Client: The target is a bacterial universal stress protein: MFKHILVPTDGSPLSQEAVTRAVSFAREAGARITFFCAVQPAPKMYYGAGAIFDTHTFATFREKMLGTANDILDAAGKIAEKAGVECGTVALVSEEPYEAIIEAASKNGCDLIFMASHGRRGISGLLLGSETQKVLTHSTIPVLVHRSGYRELPVDKNRD

The starting nanobody, numbered sequentially like the target, is: EVQLVESGGGLVQPGGSLRLSCAASGVDLLAGRSGWFRQAPGKGREFVATHYATSSGPRTNYADSVKGRFTISRDNAGNSVYLQMNSLRAEDTAVYYCLFRLNAWRLGPGDLDYWGQGTQVTVSS

Predicted structure:
């Protein structure tokens, strides 16, 4: 019986479906949830050759990126709260989302990762996105992958 | 290692003002929720204020007992959070603690809380 589920989310339609499914799953299992959002580091153009970086401009980008992540996580948290599911929310800055997901599961004592098959940049024709494949490869705890038949078939033409 | 260091406490007369500061190292305050709690002698820790980032700007929350008198703010470039305390009253006397909460828990106790050492605020004639 799972007790604490990590639910990565990036605000994409498929990940929002995964959140709804994970909340229903947790309610039936009597489990709690930690919602997780990995945030991209500051754009590399601010670290490019010869560029002079303004600490206030850098802080503004970081604040906006983390603010967006918090909005995504607050929406997920409200879904869980309305269903009576105990939850927490975590945003972290990372260049490697799959590593951050696995680490967050460990640090929060999670015994299941419940995630979407694709993220924001889903690729048409692939069964699993690159970050989901990496989580499956490297995770030492069970991983449940949410797939929507409709959403899986007509996925974005972009790939990652 | 995460460290939160409070400063700015002291003795002040009723109706006076103080500004508390909390400097953070080993953690990015933007990645979670930061805020202030206080503990009066013989009482438990009481929520005062929180601050966190949203896409439309910072969101703040205050205990009813301090609304309109206290203002929380953050210097994101300097990784610090502040509490401006105006119209101070005797009941505001407490040790004020800076808090950073990485996992913003709902419907349950928080995990991954970091606390400062506290700074004394005394409101007395």
């Amino acid at each position: 019986m799972f007790k604490h589920i990590l639910v990565p989310t990036d605000g994409s339609p498929l990940s929002q479906e995964a959140v709804t499914r994970a909340v229903s799953f947790a309610r039936e299992a009597g489990a709690r949830i930690t919602f997780f959002c990995a945030v991209q580091p500051a754009p590399k153009m601010y670290y490019g050759a010869g560029a002079i970086f303004d600490t206030h401009t850098f802080a503004t980008f970081r604040e906006k990126m983390l603010g967006t992540a918090n909005d995504i996580l607050d929406a997920a948290g409200k879904i869980a709260e309305k269903a009576g599911v105990e939850c927490g929310t975590v945003a972290l800055v990372s260049e490697e989302p799959y590593e951050a997901i696995i680490e967050a599961a460990s640090k929060n004592g999670c015994d299941l990762i419940f995630m979407a098959s694709h993220g924001r940049r889903g690729i048409s024709g692939l069964l699993l996105g690159s970050e989901t494949q990496k989580v499956l490869t490297h995770s030492t705890i069970p991983v449940l992958v949410h797939r929507s038949g409709y959403r899986e078939l007509p996925v974005d033409k972009n790939r990652d | 290692e995460v460290q939160l260091v409070e400063s700015g406490g002291g003795l002040v007369q009723p109706g006076g003002s103080l500004r508390l500061s909390c400097a953070a190292s080993g953690v990015d305050l933007l990645a979670g929720r930061s805020g202030w709690f206080r503990q009066a002698p013989g009482k438990g820790r009481e929520f005062v204020a929180t601050h966190y980032a949203t896409s439309s700007g910072p969101r703040t929350n205050y205990a009813d007992s301090v609304k309109g008198r206290f203002t929380i703010s953050r210097d994101n470039a300097g990784n610090s959070v502040y509490l401006q305390m105006n119209s101070l009253r005797a009941e505001d006397t407490a040790v004020y603690y800076c808090l950073f909460r990485l996992n913003a828990w709902r419907l349950g106790p928080g995990d991954l809380d970091y606390w400062g050492q506290g700074t004394q605020v005394t409101v007395s004639s």

Consultant: All structures and binding outcomes here come from computation, not measurement.

Client: The first step is D28Y. In the binder's CDR1, Asp28 forms a salt bridge with target Arg62. Does predicted binding drop?

Consultant: Yes, it drops, and the variant has no reliable placement on the target. Tyrosine lacks the negative charge that pairs with Arg62, which probably matters. The starting design stays.

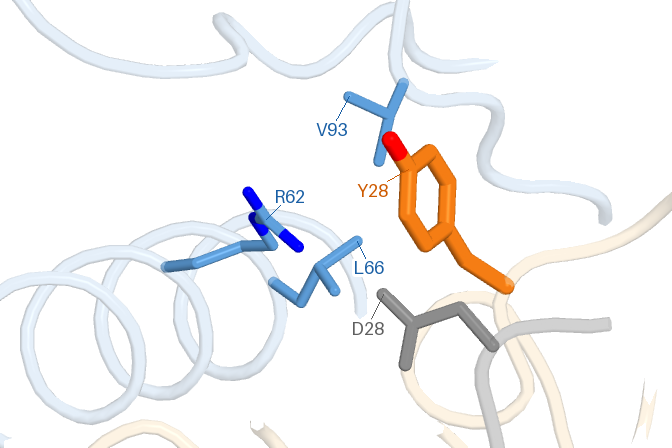
D28Y near target Arg62, Leu66 and Val93, with the old side chain gray, the new one orange and target residues blue. The close-ups each come from a single predicted structure, whose polar contacts are dashed; the text goes by what most predictions agree on, which may be fewer bonds.

Client: In CDR2, Ala53 hydrogen-bonds through its backbone to target Asn70. Is binding lost with A53H?

Consultant: No, a gain is predicted. His53 keeps that bond and adds one to the backbone of target Glu63, plausibly because its ring reaches along the helix as a methyl cannot. Some contacts elsewhere come and go, and this becomes the running best.

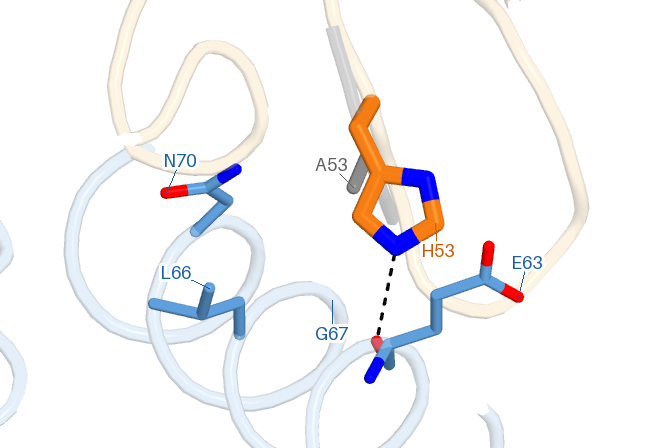
A53H beside target Glu63, Leu66, Gly67 and Asn70.

Client: Asp111 in CDR3 initially pairs with target Arg32, but has no stable contact in the running best. Does D111S help or hurt?

Consultant: It hurts in the prediction. Ser111 finds no partner either, while binder Asn103 loses its hydrogen bond to the backbone of target Thr89. The effect may be indirect, through loop shape. Asp111 stays.

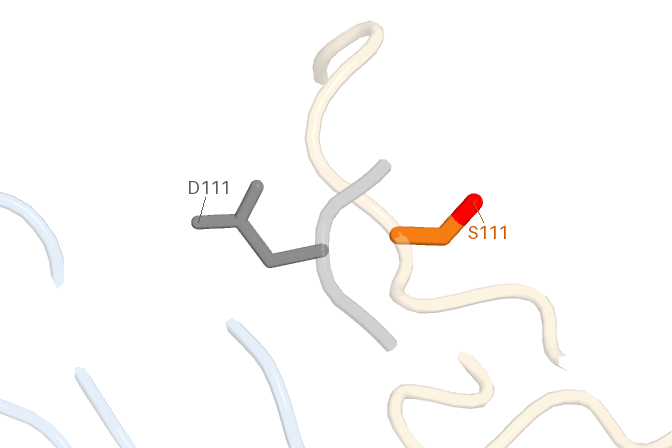
D111S, with the old binder overlaid on the new pose.

Client: Leu107, also in CDR3, currently has no lasting hold on the target. Should L107G be considered a downgrade?

Consultant: No, a predicted upgrade, and the new running best. Gly107 makes no stable contact itself, but neighboring Arg106 gains a salt bridge with target Glu81. Glycine's flexibility may let the loop present that arginine better.

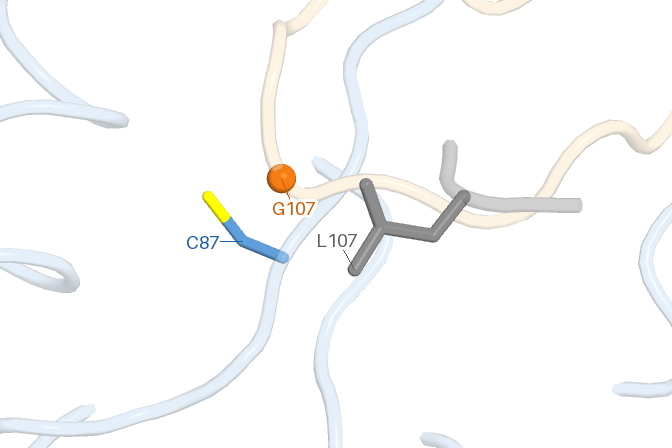
L107G near target Cys87, with the old binder overlaid on the new pose.

Client: Binder His53 rests against target Glu63 and hydrogen-bonds to its backbone and to Asn70. What is the expected outcome of H53N?

Consultant: Likely impaired relative to the running best. Asn53 preserves both hydrogen bonds but no longer packs against Glu63, suggesting that the ring's surface matters too. Histidine stays.

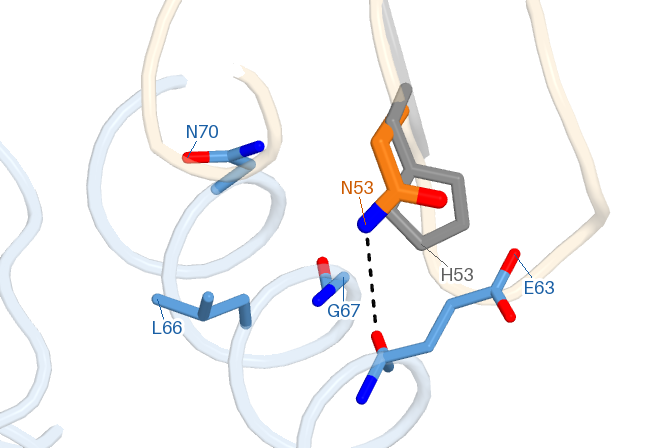
H53N beside target Glu63, Leu66, Gly67 and Asn70.

Client: Next is L30D/S55Y. Leu30 in CDR1 lies against target Glu63 and Leu66, its backbone bonded to Asn70. Ser55 in CDR2 touches target Gly67 and hydrogen-bonds to Asp71. Does the pair strengthen binding?

Consultant: No, predicted binding gets much weaker, with no dependable complex, so neither is kept. Aspartate could repel Glu63, and tyrosine could crowd the helix, but their effects cannot be separated.

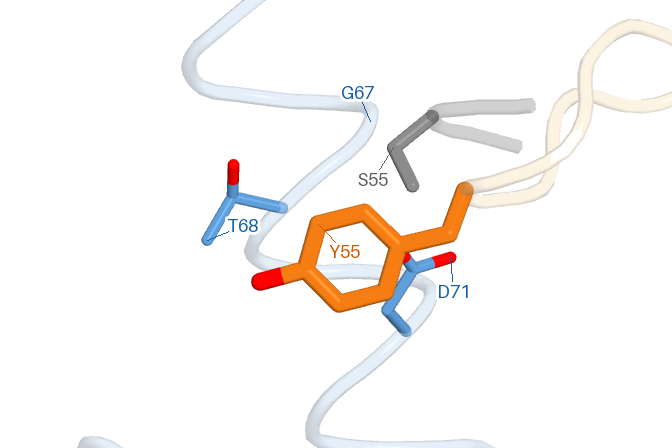
S55Y near target Gly67, Thr68 and Asp71, overlaid on the earlier pose.

Client: Consider Y52V/L102M/N103G/R106F. In CDR2, Tyr52 contacts target Asn70 and hydrogen-bonds to Asp74. In CDR3, Leu102 touches target Val90, Asn103 meets Gly88, Thr89 and Val90, and Arg106 pairs with Glu81. Does binding drop?

Consultant: Yes, it falls steeply in the prediction, and no convincing arrangement emerges. Removing several polar side chains at once probably costs too much, though no single mutation can be blamed. All four are discarded.

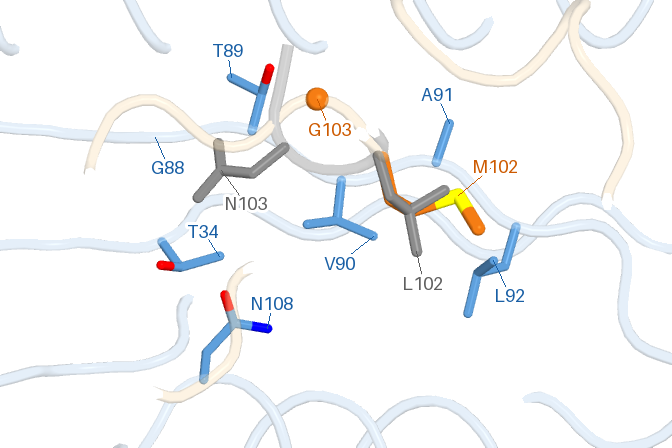
N103G/L102M near target Thr34, Gly88, Thr89, Val90 and Asn108, overlaid on the earlier pose.

Client: Binder Leu30 still covers target Glu63 and Leu66, while Ala31 just grazes Leu66 and Ala91. Is binding lost with L30V/A31S?

Consultant: Yes, predicted binding declines sharply, so both are dropped. Val30 retains Leu66 and the backbone bond to Asn70 but leaves Glu63, Ser31 only brushes the surface, and binder Arg59 loses its salt bridge with target Asp74. A hydroxyl may suit this largely nonpolar spot poorly, but these changes hardly explain so large a loss.

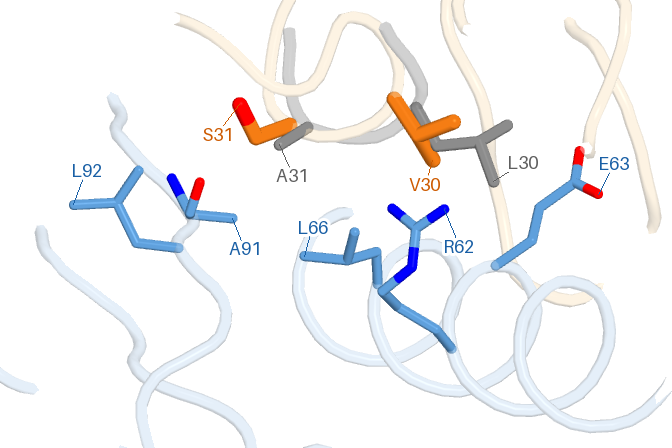
L30V/A31S near target Arg62, Glu63, Leu66, Ala91 and Leu92.

Client: With binder Leu30 against target Glu63 and Leu66, and Leu102 against target Val90, does L30G/L102E help or hurt?

Consultant: It helps, by prediction, and both enter the running best. Gly30 keeps the backbone bond to Asn70, binder Asp28 now packs against Leu66, and Glu102 forms a salt bridge with target Lys107. The charge pair and extra room in CDR1 may each contribute, but neither is isolated.

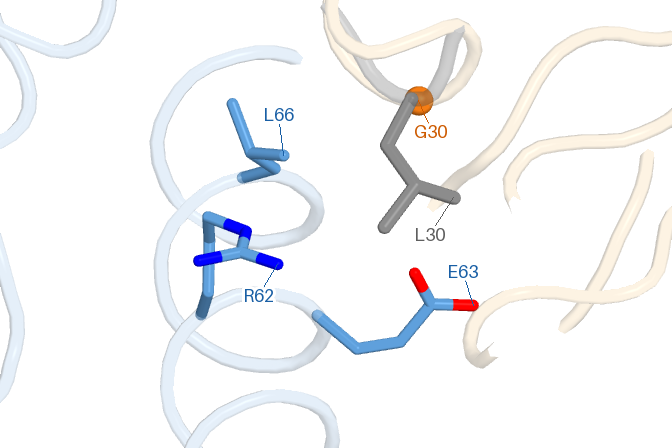
L30G near target Arg62, Glu63 and Leu66.

Client: Binder Ala31 now sits against target Ala91. Binder Asn103 hydrogen-bonds to target Thr34, Asn108 and the Thr89 backbone, and touches Gly88 and Val90. Is A31I/N103L a downgrade?

Consultant: Yes, a large predicted downgrade, without a trustworthy binding position. Leucine cannot make asparagine's side-chain hydrogen bonds, and isoleucine may be too bulky beside Ala91. Either could be responsible, and neither stays.

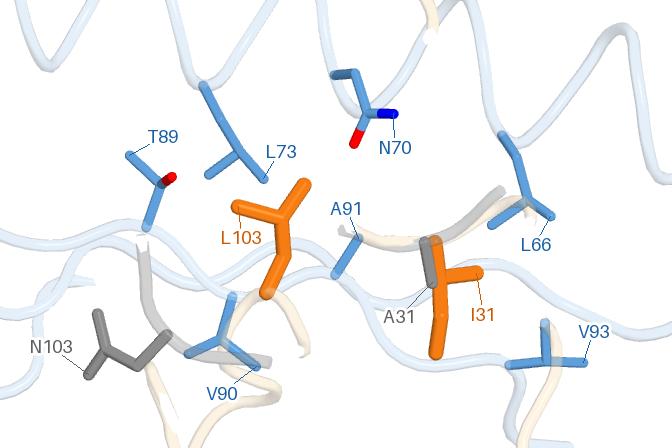
N103L/A31I near target Leu66, Asn70, Thr89, Val90 and Ala91, overlaid on the earlier pose.

Client: Ala104 in CDR3 pairs backbone to backbone with Thr89 on a target strand. What is expected of A104Y?

Consultant: Binding is likely impaired, so Ala104 stays for this step. Tyr104 keeps the backbone bond and adds no contact, while binder His53 loses its hold on target Leu66 and Gly67. The local contacts do not explain that distant change.

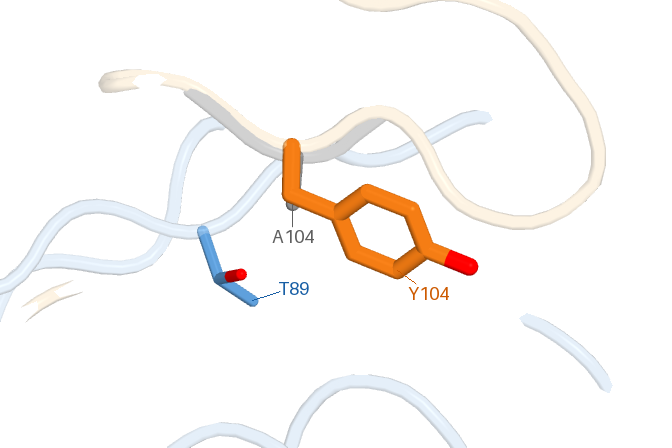
A104Y beside target Thr89.

Client: Leu112 in CDR3 leans on target Lys107. Does L112Y strengthen the binder's hold?

Consultant: No, the modelled hold is far weaker. Tyr112 has no stable target contact, and binder Asp28 slips off target Leu66. The larger ring may fit poorly here and disturb the loop. Leucine stays.

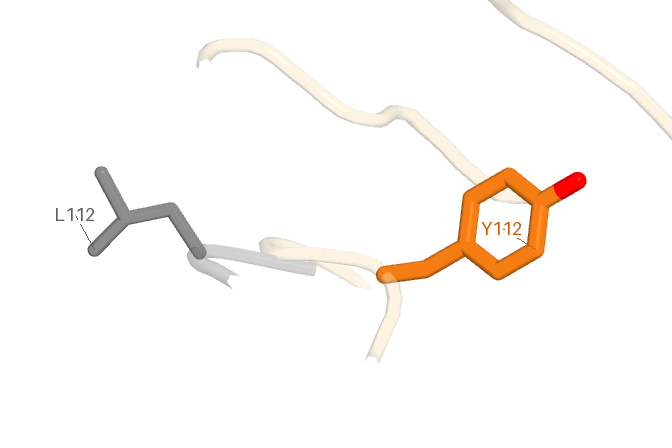
L112Y, with the old binder overlaid on the new pose.

Client: Binder Gly107 has no steady partner on the target. With G107A, does binding drop?

Consultant: Yes, predicted binding drops heavily. Ala107 also lacks a partner, but the binder shifts: its Asn103 loses target Thr34 and Val90, and its Asp28 loses Leu66. Since glycine outperforms both leucine and alanine, the loop may need a backbone shape that side chains disfavor. Glycine stays.

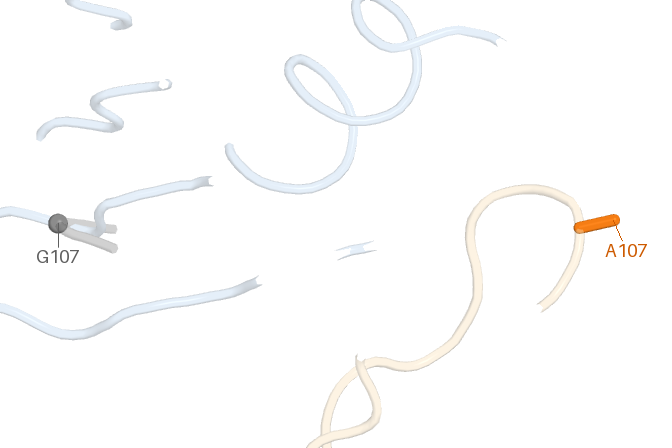
G107A, with the old binder overlaid on the new pose.

Client: Binder Glu102 forms a salt bridge with target Lys107. Is binding lost with E102D?

Consultant: Yes, a severe decline is predicted, and the complex becomes uncertain. Aspartate has the same charge but is one carbon shorter, so it may bury that charge without reaching the lysine. Glutamate stays.

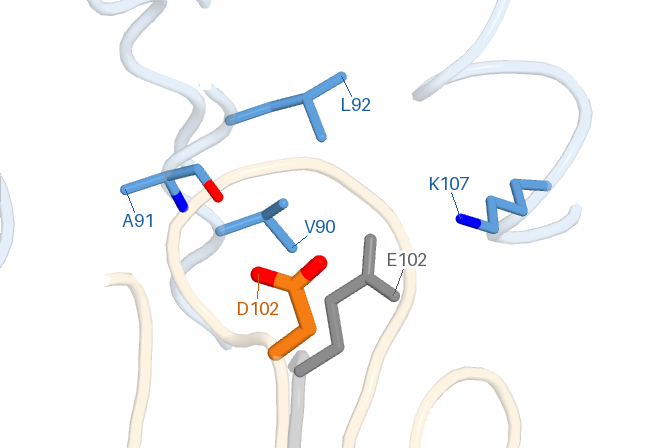
E102D near target Val90, Ala91, Leu92 and Lys107, overlaid on the earlier pose.

Client: Binder Gly30 and Ala104 both hydrogen-bond through their backbones, to target Asn70 and Thr89 respectively. Does G30H/A104Y help or hurt?

Consultant: It hurts greatly in the prediction, leaving no credible placement, and is set aside. A104Y alone costs less, so His30 probably adds to the damage, perhaps by crowding the spot where binder Asp28 meets target Leu66.

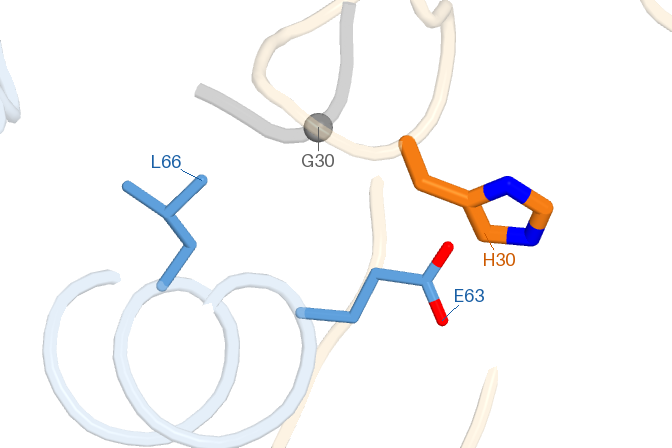
G30H near target Glu63 and Leu66.

Client: Now A31L/Y52S/S55Y/Y114K. Binder Ala31 touches target Ala91, Tyr52 packs and hydrogen-bonds with Asn70 and Asp74, Ser55 meets Gly67 and Asp71, and Tyr114 in CDR3 skims Lys107. Is this a downgrade?

Consultant: Yes, a major predicted downgrade, with no reliable pose, so none is kept. Plausible causes include losing the ring at 52, crowding at 31 and 55, and placing a lysine near the target's Lys107.

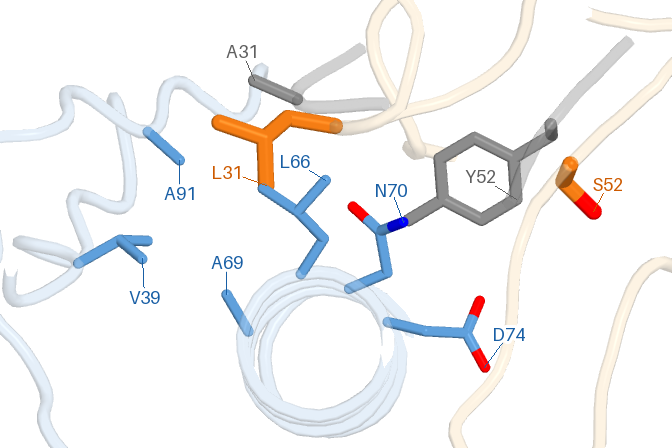
A31L/Y52S near target Leu66, Asn70, Asp74 and Ala91.

Client: Consider P58A/N103R/A104Y/P109G. Pro58 in CDR2 and Pro109 in CDR3 lack stable target contacts. Binder Asn103 engages target Thr34, Gly88, Thr89, Val90 and Asn108, and Ala104 bonds to the Thr89 backbone. What is the expected outcome?

Consultant: Likely improved, so all four join the running best. Arg103 retains only Val90 and the hydrogen bond to Asn108, Tyr104 keeps its backbone bond, and Ala58 and Gly109 stay out of steady contact. Binder Leu112 leaves target Lys107. These contacts do not explain the gain; removing prolines may let the loops settle differently. A104Y is unfavorable alone, so context seems to matter.

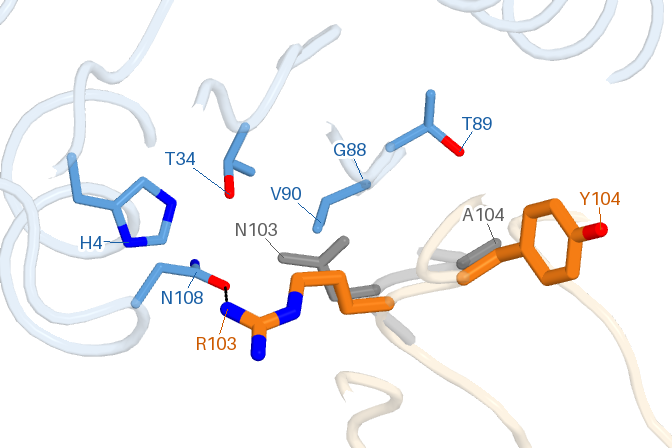
N103R/A104Y near target Thr34, Gly88, Thr89, Val90 and Asn108.

Client: Take G32N/T54N/S55T/Y114F. Gly32 in CDR1 brushes target Asn70, and Thr54 in CDR2 brushes Gly67 and Asp71. Binder Ser55 hydrogen-bonds to target Asp71, and Tyr114 now does so to Lys107. Does this strengthen binding?

Consultant: No, predicted binding weakens, and the running best stands. Asn32 bonds to the target's Thr89 backbone, Asn54 makes only glancing contacts, and Thr55 packs against Thr68 and Asp71, keeping its side-chain bond but not its backbone bond. Phe114 lacks the hydroxyl for Lys107. The binder's Arg59 salt bridge with Asp74 and Trp105 hydrogen bond with Glu86 also disappear. Together, the losses may outweigh the additions.

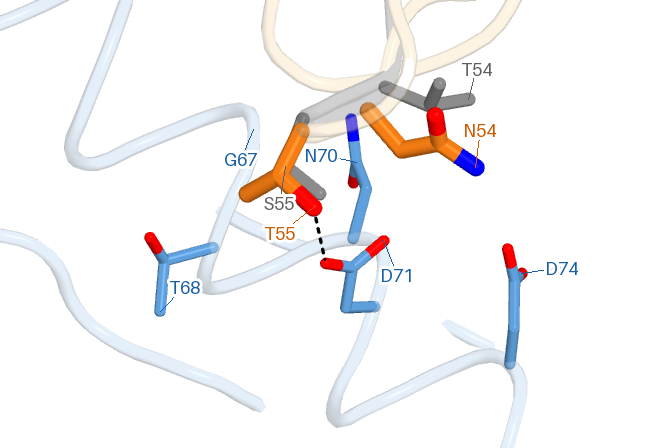
S55T/T54N near target Gly67, Thr68, Asn70, Asp71 and Asp74.

Client: Which design is best overall?

Consultant: The one carrying L30G/A53H/P58A/L102E/N103R/A104Y/L107G/P109G. Its predicted binding is far better than the start's, with a confidently modelled interface: EVQLVESGGGLVQPGGSLRLSCAASGVDLGAGRSGWFRQAPGKGREFVATHYHTSSGARTNYADSVKGRFTISRDNAGNSVYLQMNSLRAEDTAVYYCLFRERYWRGGGGDLDYWGQGTQVTVSS

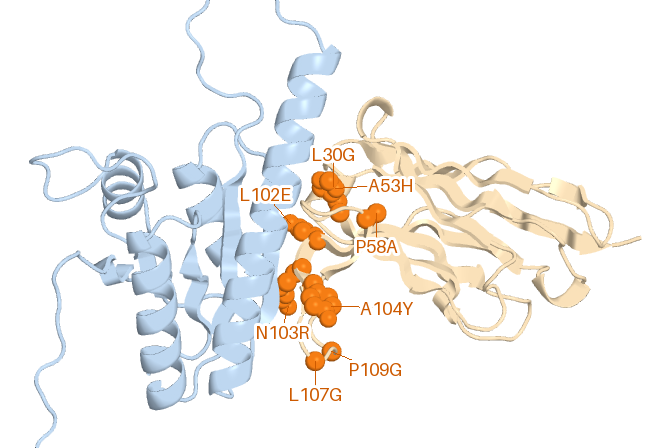
The final complex, with the target pale blue, the binder pale orange and the changed side chains as orange spheres.

Client: What does this target want from a binder?

Consultant: The predictions favor gripping a helix and the strand beside it. Along the helix, they favor complementary charges: binder Asp28 for target Arg62, Arg59 for Asp74, framework Arg74 for Glu63, and Arg106 for Glu81. They also favor a histidine ring at binder position 53, with Tyr52 and a small Ser55 supplying hydrogen bonds to target Asn70, Asp71 and Asp74.

At the strand, the favored CDR3 pairs its backbone at 104 and 106 with target Thr89 and Cys87, while Trp105 packs against target His4, Arg32 and Glu86 through Gly88. Binder position 102 suits an acid long enough to reach target Lys107, which Tyr114 also hydrogen-bonds. Position 103 seems to suit a polar side chain that reaches target Asn108.

The predictions also favor glycine at binder position 107 and small residues at 30 and 31, though the evidence for those two comes from combined mutations. They argue against tyrosine at 28 or 112, shortening Glu102, and assuming that a residue without target contacts, such as Asp111, is free to change.